# Editing a minibinder against a response regulator receiver protein

The target is a response regulator receiver protein from Cytophagales.

Target sequence: MATPSLNTPQSLATFVCLVDDTADYRSLVELIFKGYLPGCSLRSFENGQAFLNTLQQLSEKPNLVLLDQHMPGLSGYQTLVALKQQAQYRFIPIVMMSADASHSEISSFYGAGAATFLPKPMDFNTLTETLLTACQYASKLA

Starting binder: SGLTFEQEKAILTAQMTEPQRDFFLFMNQGVEQTLEDRKGEFSPEEADEVRFAFLNWWKEWVASQ

In silico complex, binder last:
Amino acid sequence: MATPSLNTPQSLATFVCLVDDTADYRSLVELIFKGYLPGCSLRSFENGQAFLNTLQQLSEKPNLVLLDQHMPGLSGYQTLVALKQQAQYRFIPIVMMSADASHSEISSFYGAGAATFLPKPMDFNTLTETLLTACQYASKLA
Amino acid sequence: SGLTFEQEKAILTAQMTEPQRDFFLFMNQGVEQTLEDRKGEFSPEEADEVRFAFLNWWKEWVASQ
């Protein structure tokens, strides 16, 4: 009988980063990844600065970043711009998670290089399906 | 270039592998849904700026892979 190895994540596993200042939302997304997205790994961050600092220490770049729009301190926009200024990160797909973005904010995020927007908040089932779909499509390209 | 968004999209999608097309369409759906949810808040020119920003992102991302 073969047992699965748990010693090292494979390079084909989709690595997703979530950057969101809301602890309950981070816990919800972590629950979804753990319970429903076994082919994907998640690392969550409470703010943009923590994400940017840690990203430079990671041996593996994320395949996808879910980025909250409204965060105190370093905002979602500022985090996006900082990522796009660094050659090794500028092509990572950045998906903005937005509950209520203005016209000018949407234009600014796309102009700065966001890949797309997803609604926030979502009900549990819609969020799970959206994350599954994003993770599955990103992993097929790896 | 002087192409419309739909013309550029058609050229790009014809060159994609199936996994690329699926990922592209998923991301493009987010753009179009955002513009539809905000119908009336974007001029046609502003909506196209958003669409072309998305196409530029896609082209750079593919080139980086």
């Amino acid at each position: 009988m073969a047992t699965p190895s748990l010693n090292t994540p494979q390079s084909l596993a989709t690595f997703v980063c979530l950057v969101d200042d809301t602890a309950d939302y981070r816990s919800l997304v972590e629950l979804i990844f753990k319970g429903y997205l076994p082919g994907c790994s998640l690392r969550s961050f409470e703010n943009g600065q923590a994400f940017l600092n840690t990203l430079q220490q990671l041996s593996e770049k994320p395949n996808l970043v879910l980025l909250d729009q409204h965060m105190p301190g370093l905002s979602g926009y500022q985090t996006l711009v900082a990522l796009k200024q660094q050659a090794q990160y500028r092509f990572i797909p950045i998906v903005m998670m937005s509950a209520d973005a203005s016209h000018s904010e949407i234009s600014s995020f796309y102009g700065a290089g966001a890949a797309t927007f997803l609604p926030k908040p979502m009900d549990f089932n819609t969020l799970t399906e959206t994350l599954l779909t994003a993770c599955q499509y990103a992993s097929k390209l790896a | 270039s002087g192409l419309t968004f739909e013309q550029e999209k058609a050229i790009l999608t014809a060159q994609m592998t199936e996994p690329q097309r699926d990922f592209f369409l998923f991301m493009n759906q987010g753009v179009e849904q955002t513009l539809e949810d905000r119908k009336g808040e974007f001029s046609p020119e502003e909506a196209d700026e958003v669409r072309f920003a998305f196409l530029n992102w896609w082209k750079e991302w593919v080139a980086s892979q």

Every structure and outcome here is computed; none comes from a laboratory measurement.

## M27->Y

The first parent is the starting binder, which has no reliable position on the target, so its residues have no assignable contacts. This edit replaces M27, in the binder's second helix, with an aromatic residue. Predicted affinity stands about level with the parent's.

Y27 rests against target A115 and T116. The ring finds a surface but brings no clear benefit, and the edit is not kept.

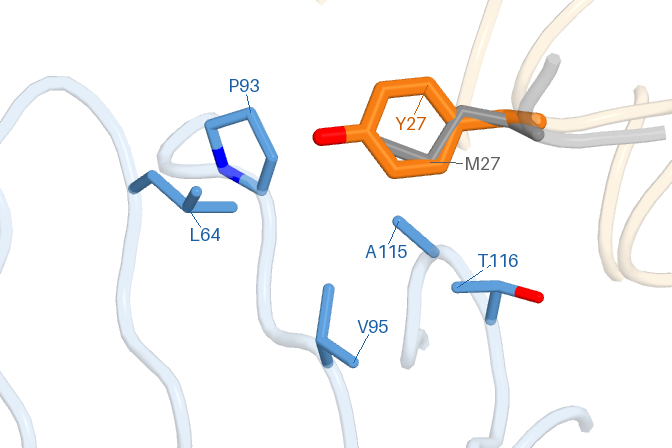
M27->Y near target V95, A115 and T116, with the old side chain in gray, the new one in orange and target residues in blue. Dashes in these pictures mark polar contacts in a single prediction; the discussion ignores those that don't recur across predictions.

## F23->L

F23, also in the second helix, trades its ring for a smaller, branched hydrocarbon. Predicted affinity goes down.

The mutant has no dependable placement either, so contacts cannot explain the decline. Lost hydrophobic surface is one possibility. F23 stays.

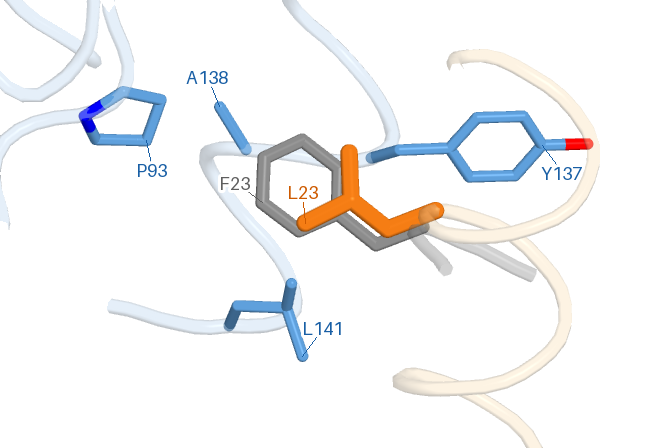
F23->L near target P93, Y137, A138 and L141.

## E46->A

This edit removes a negative charge from the binder's third helix. We would expect binding on par with the parent's.

The mutant's position remains uncertain. The charge appears to matter little, and the parent is retained.

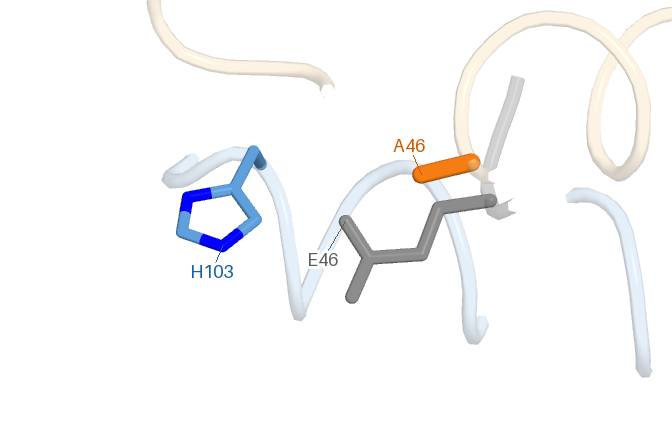
E46->A near target H103.

## F26->M

A flexible, sulfur-containing chain replaces the rigid ring of F26 in the second helix. The result is likely a poorer binder than the parent.

No trustworthy complex emerges to show why, and the edit is dropped.

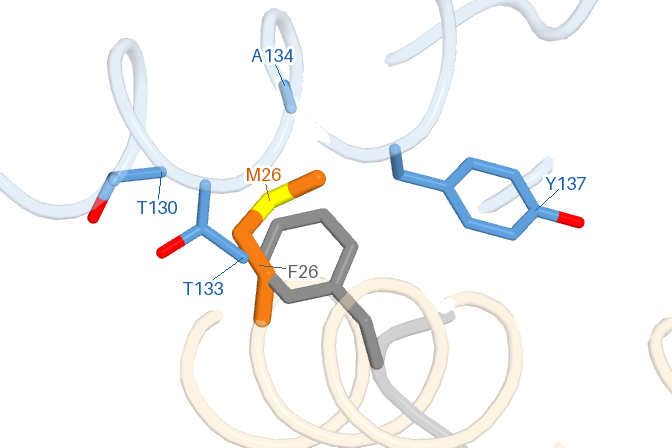
F26->M near target T130, T133, A134 and Y137.

## F26->Y and F42->L

Here the binder's F26 gains a hydroxyl, while F42, in the loop after the second helix, loses its ring. Against the target, this form is predicted to perform worse than the parent.

Its placement is unresolved, and neither edit can be blamed alone. Both are discarded.

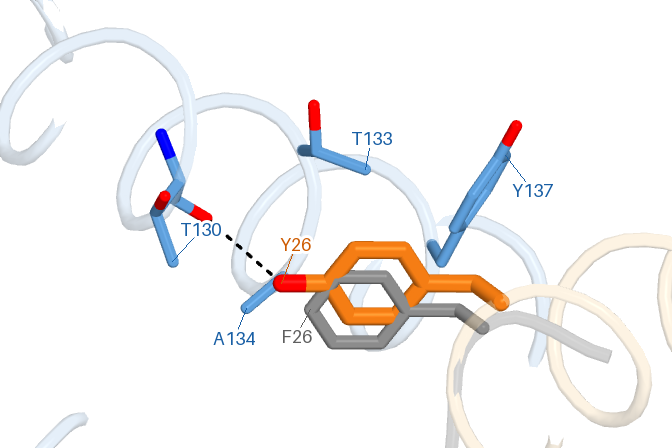
F26->Y near target T130, T133, A134 and Y137.

## E41->L

In the same loop, acidic E41 becomes hydrophobic. Set against the parent, the mutant is inferior in computed binding.

There are no reliable contacts to account for this, and E41 stays.

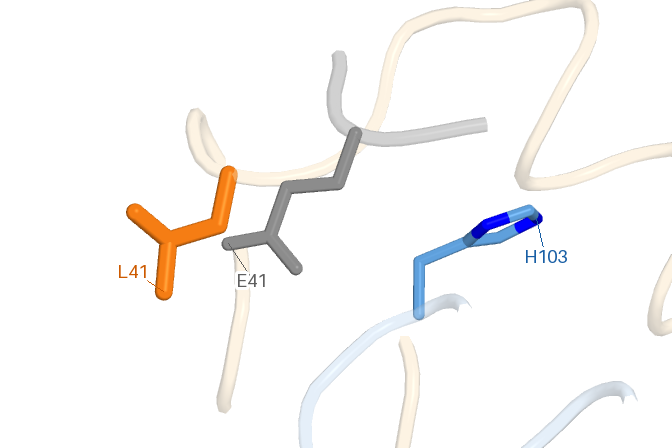
E41->L near target H103.

## W61->D

The large indole of W61, late in the third helix, gives way to a short acid. Predicted affinity falls below the parent's.

The complex is again uncertain. Aspartate offers little nonpolar surface and favors helices less, and either could contribute. W61 is retained.

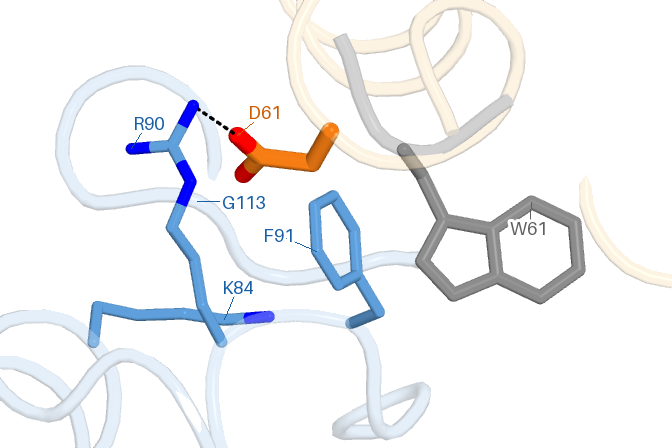
W61->D near target K84, R90, F91 and G113, with the old binder laid onto the new pose.

## P19->L and E46->Y

Leucine replaces P19 near the start of the second helix, and tyrosine replaces E46 in the third. Computed affinity drops.

The mutant does not settle convincingly on the target, and the two effects cannot be separated. Neither edit is kept.

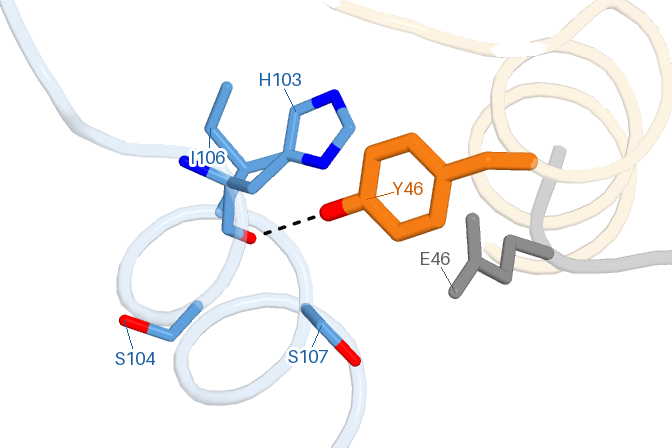
E46->Y near target H103, S104, I106 and S107.

## R38->K

At the end of the second helix, R38 is exchanged for another positively charged residue. We would expect about the same binding as the parent's.

K38 forms a salt bridge with target D100, hydrogen bonds to the backbone of A101 and touches I106. These plausible contacts yield no clear gain, perhaps because pairing charges barely repays the cost of removing their water. The parent stands.

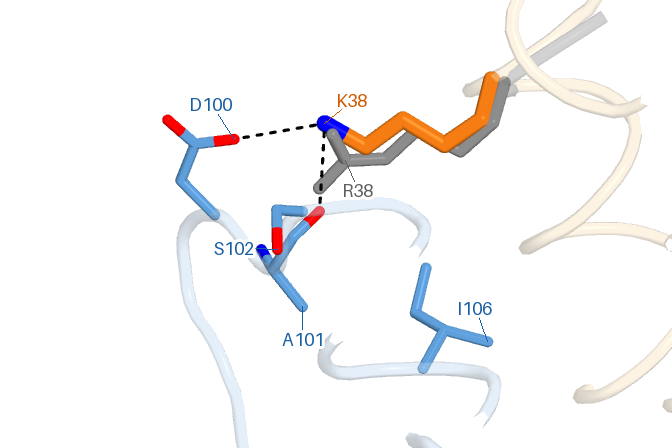
R38->K near target D100, A101, S102 and I106.

## F23->N

The binder's F23 now becomes a small polar amide. This mutant is likely a weaker binder than the parent.

It cannot be placed with confidence. Since leucine also fares poorly, the position may need a large or aromatic side chain. The edit is dropped.

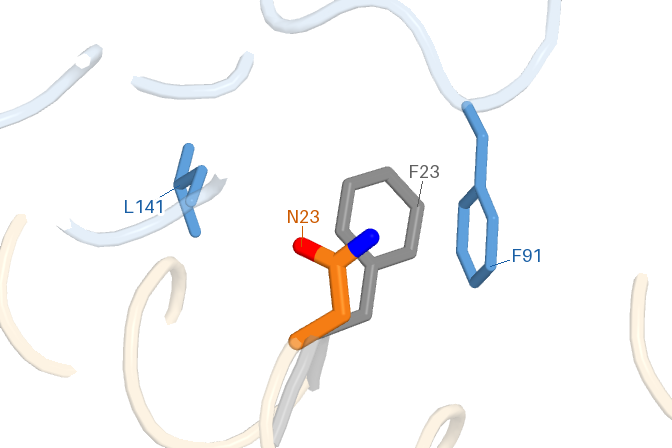
F23->N near target F91 and L141, with the old binder laid onto the new pose.

## R38->Y

This edit exchanges the charged chain of the binder's R38 for a neutral ring with a hydroxyl. The mutant is predicted to perform far better than the parent.

Y38 hydrogen bonds to the backbone of target A101 and packs against A101, S102, H103 and I106. Lysine also reaches that backbone, so the hydrogen bond alone is an unlikely explanation. The advantage probably comes from combining it with a broad, rigid packing surface. This mutant becomes the parent.

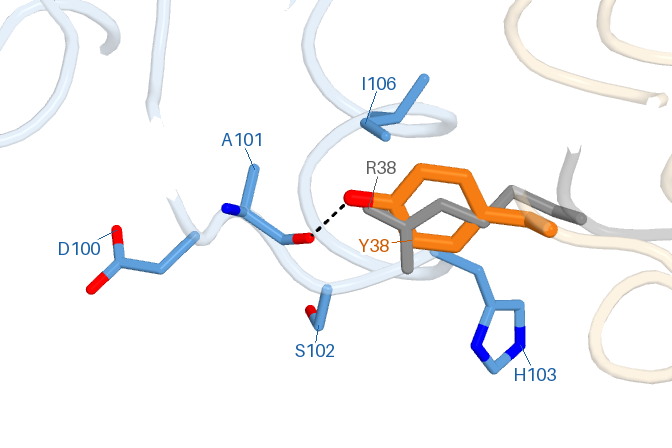
R38->Y near target A101, S102, H103 and I106.

## F26->G and G30->D

In the new parent, F26 lies against T130, T133, A134 and Y137 on a target helix. One turn along the binder, G30 only grazes target Y110, T116 and F117. The edits remove the first side chain and add an acid at the second position. Computed binding is essentially indistinguishable from the parent's.

The backbone of G26 hydrogen bonds to target Y137, and D30 both hydrogen bonds to that residue and packs against it. Binder F23 exchanges target P93 for K140, and binder M27 exchanges target V95 for Y137. Binder W57 gains target L141, while binder D22 loses target Y137. The rearrangement may compensate for the missing ring. Neither edit is carried forward.

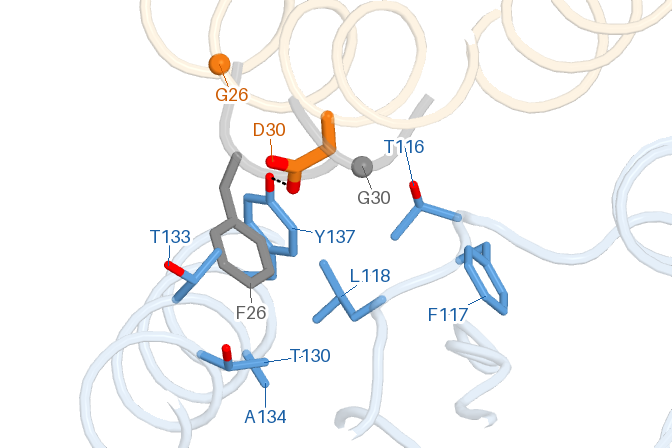
F26->G and G30->D near target T116, F117, T133, A134 and Y137.

## G30->L and F54->Q

The binder's G30, with only glancing contacts, gains a hydrophobic side chain. F54, which leans on target Y110 from the third helix, becomes polar. Predicted affinity stands above the parent's.

L30 packs against T116 and L118 on a target strand, and Q54 keeps the contact with Y110. Binder W57 gains packing with target F91 and I92 and a hydrogen bond to the backbone of R90. Meanwhile, binder M27 loses target A115, and binder Y38 loses its packing on target A101 and S102.

Leucine plausibly fills empty space and steadies the helix, but neither edit is tested alone, so the credit belongs to the pair. Both enter the parent.

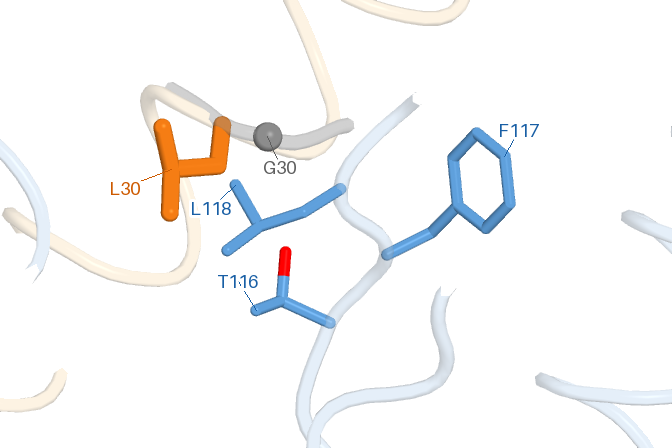
G30->L near target T116, F117 and L118.

## F26->Y and E41->F

Binder F26 currently touches target T133, A134 and Y137. Binder E41 packs against target H103 and hydrogen bonds to it through its own backbone. With tyrosine and phenylalanine in their respective places, predicted affinity is about flat.

Both new residues reproduce the old contacts, although binder M27 loses target V95. A backbone hydrogen bond needs no particular side chain, which may explain its survival. The parent is unchanged.

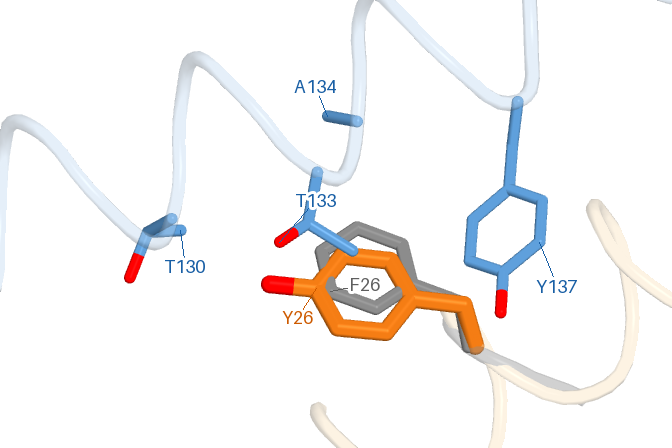
F26->Y near target T130, T133, A134 and Y137.

## E46->N

The binder's E46, which just brushes target H103, becomes a shorter, neutral amide. We would expect binding comparable to the parent's.

N46 makes equally scant contact. Together with the alanine result, this suggests a peripheral position. E46 stays.

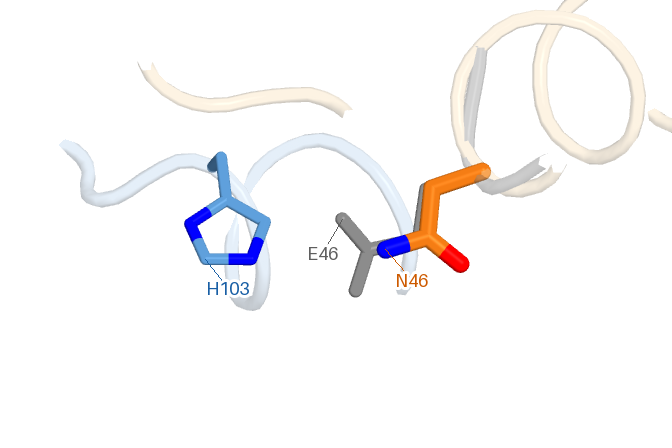
E46->N near target H103.

## F23->D and Q54->V

Binder F23 sits among target P93, Y137, A138 and L141, while binder Q54 rests on target Y110. They become aspartate and valine, respectively. The mutant is likely a far poorer binder than the parent.

A reliable placement is lost altogether. Putting a charge into a largely nonpolar patch is a probable cause, consistent with the earlier results at position 23. Valine, which suits helices poorly, may also contribute. Both edits are discarded.

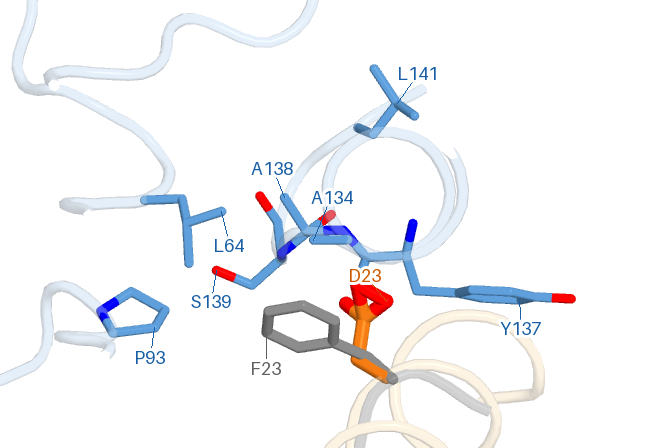
F23->D near target P93, Y137, A138 and L141.

## V31->L

V31, in the binder's second helix, packs against target Y110. The edit lengthens it by one carbon. This form is predicted to perform better than the parent.

L31 still touches Y110, and the new contacts appear elsewhere: binder Q54 and W58 both hydrogen bond to the backbone of target A115. Leucine's reach and preference for helices may seat the binder so that these bonds can form. The mutant becomes the parent.

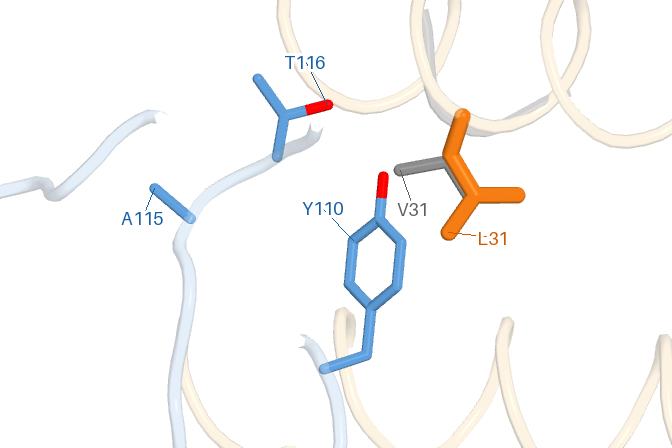
V31->L near target Y110, A115 and T116.

## F23->W

The binder's F23, packed against target P93, Y137, A138 and L141, receives a larger ring system. Set against the parent, the mutant shows much the same computed binding.

W23 keeps those contacts and adds target L64 and A134, and the backbone of binder E41 gains a hydrogen bond to target H103. The site seems to accept either aromatic residue without rewarding the extra bulk. F23 is retained.

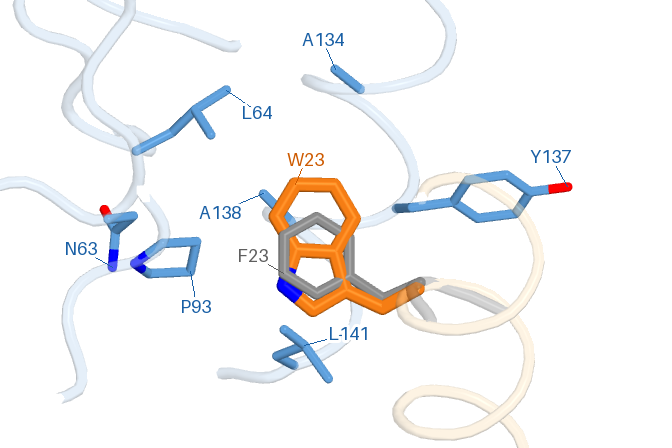
F23->W near target L64, P93, A134, Y137, A138 and L141.

## What this target wants from a binder

The best design carries R38->Y, G30->L, F54->Q and V31->L. It has a confidently modelled interface and is predicted to bind far better than the starting binder.

Final binder: SGLTFEQEKAILTAQMTEPQRDFFLFMNQLLEQTLEDYKGEFSPEEADEVRFAQLNWWKEWVASQ

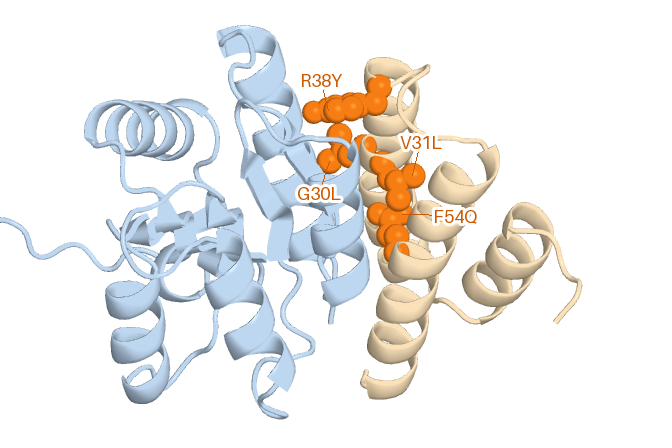
The final complex, with the target in pale blue, the binder in pale orange and side chains that differ from the start as orange spheres.

The predictions favor a largely nonpolar face along the binder's second helix, with an aromatic anchor toward each end. Position 23 takes phenylalanine or tryptophan against target P93, Y137, A138 and L141. Position 38 favors tyrosine, which packs on target H103 and I106 and hydrogen bonds to the backbone of A101. Between them, binder L31 meets target Y110, and binder L30, supported only jointly with Q54, covers target T116 and L118. Binder F26 lies along the target helix bearing Y137, though a ring there is not indispensable in every context.

On the third helix, the modelled interface combines large rings with hydrogen bonds to the target's backbone. Binder Q54 and W58 bond to target A115, while binder W57 and W61 pack around target F91. W57 and W58 are never varied, so their importance is inferred from contacts alone.

The predictions argue against smaller or polar residues at binder position 23 and an acid at 61. In the starting binder they also disfavor methionine at 26 and leucine at 41. They offer little reason to put alanine or asparagine at 46, or to pursue a salt bridge from 38 at the expense of tyrosine.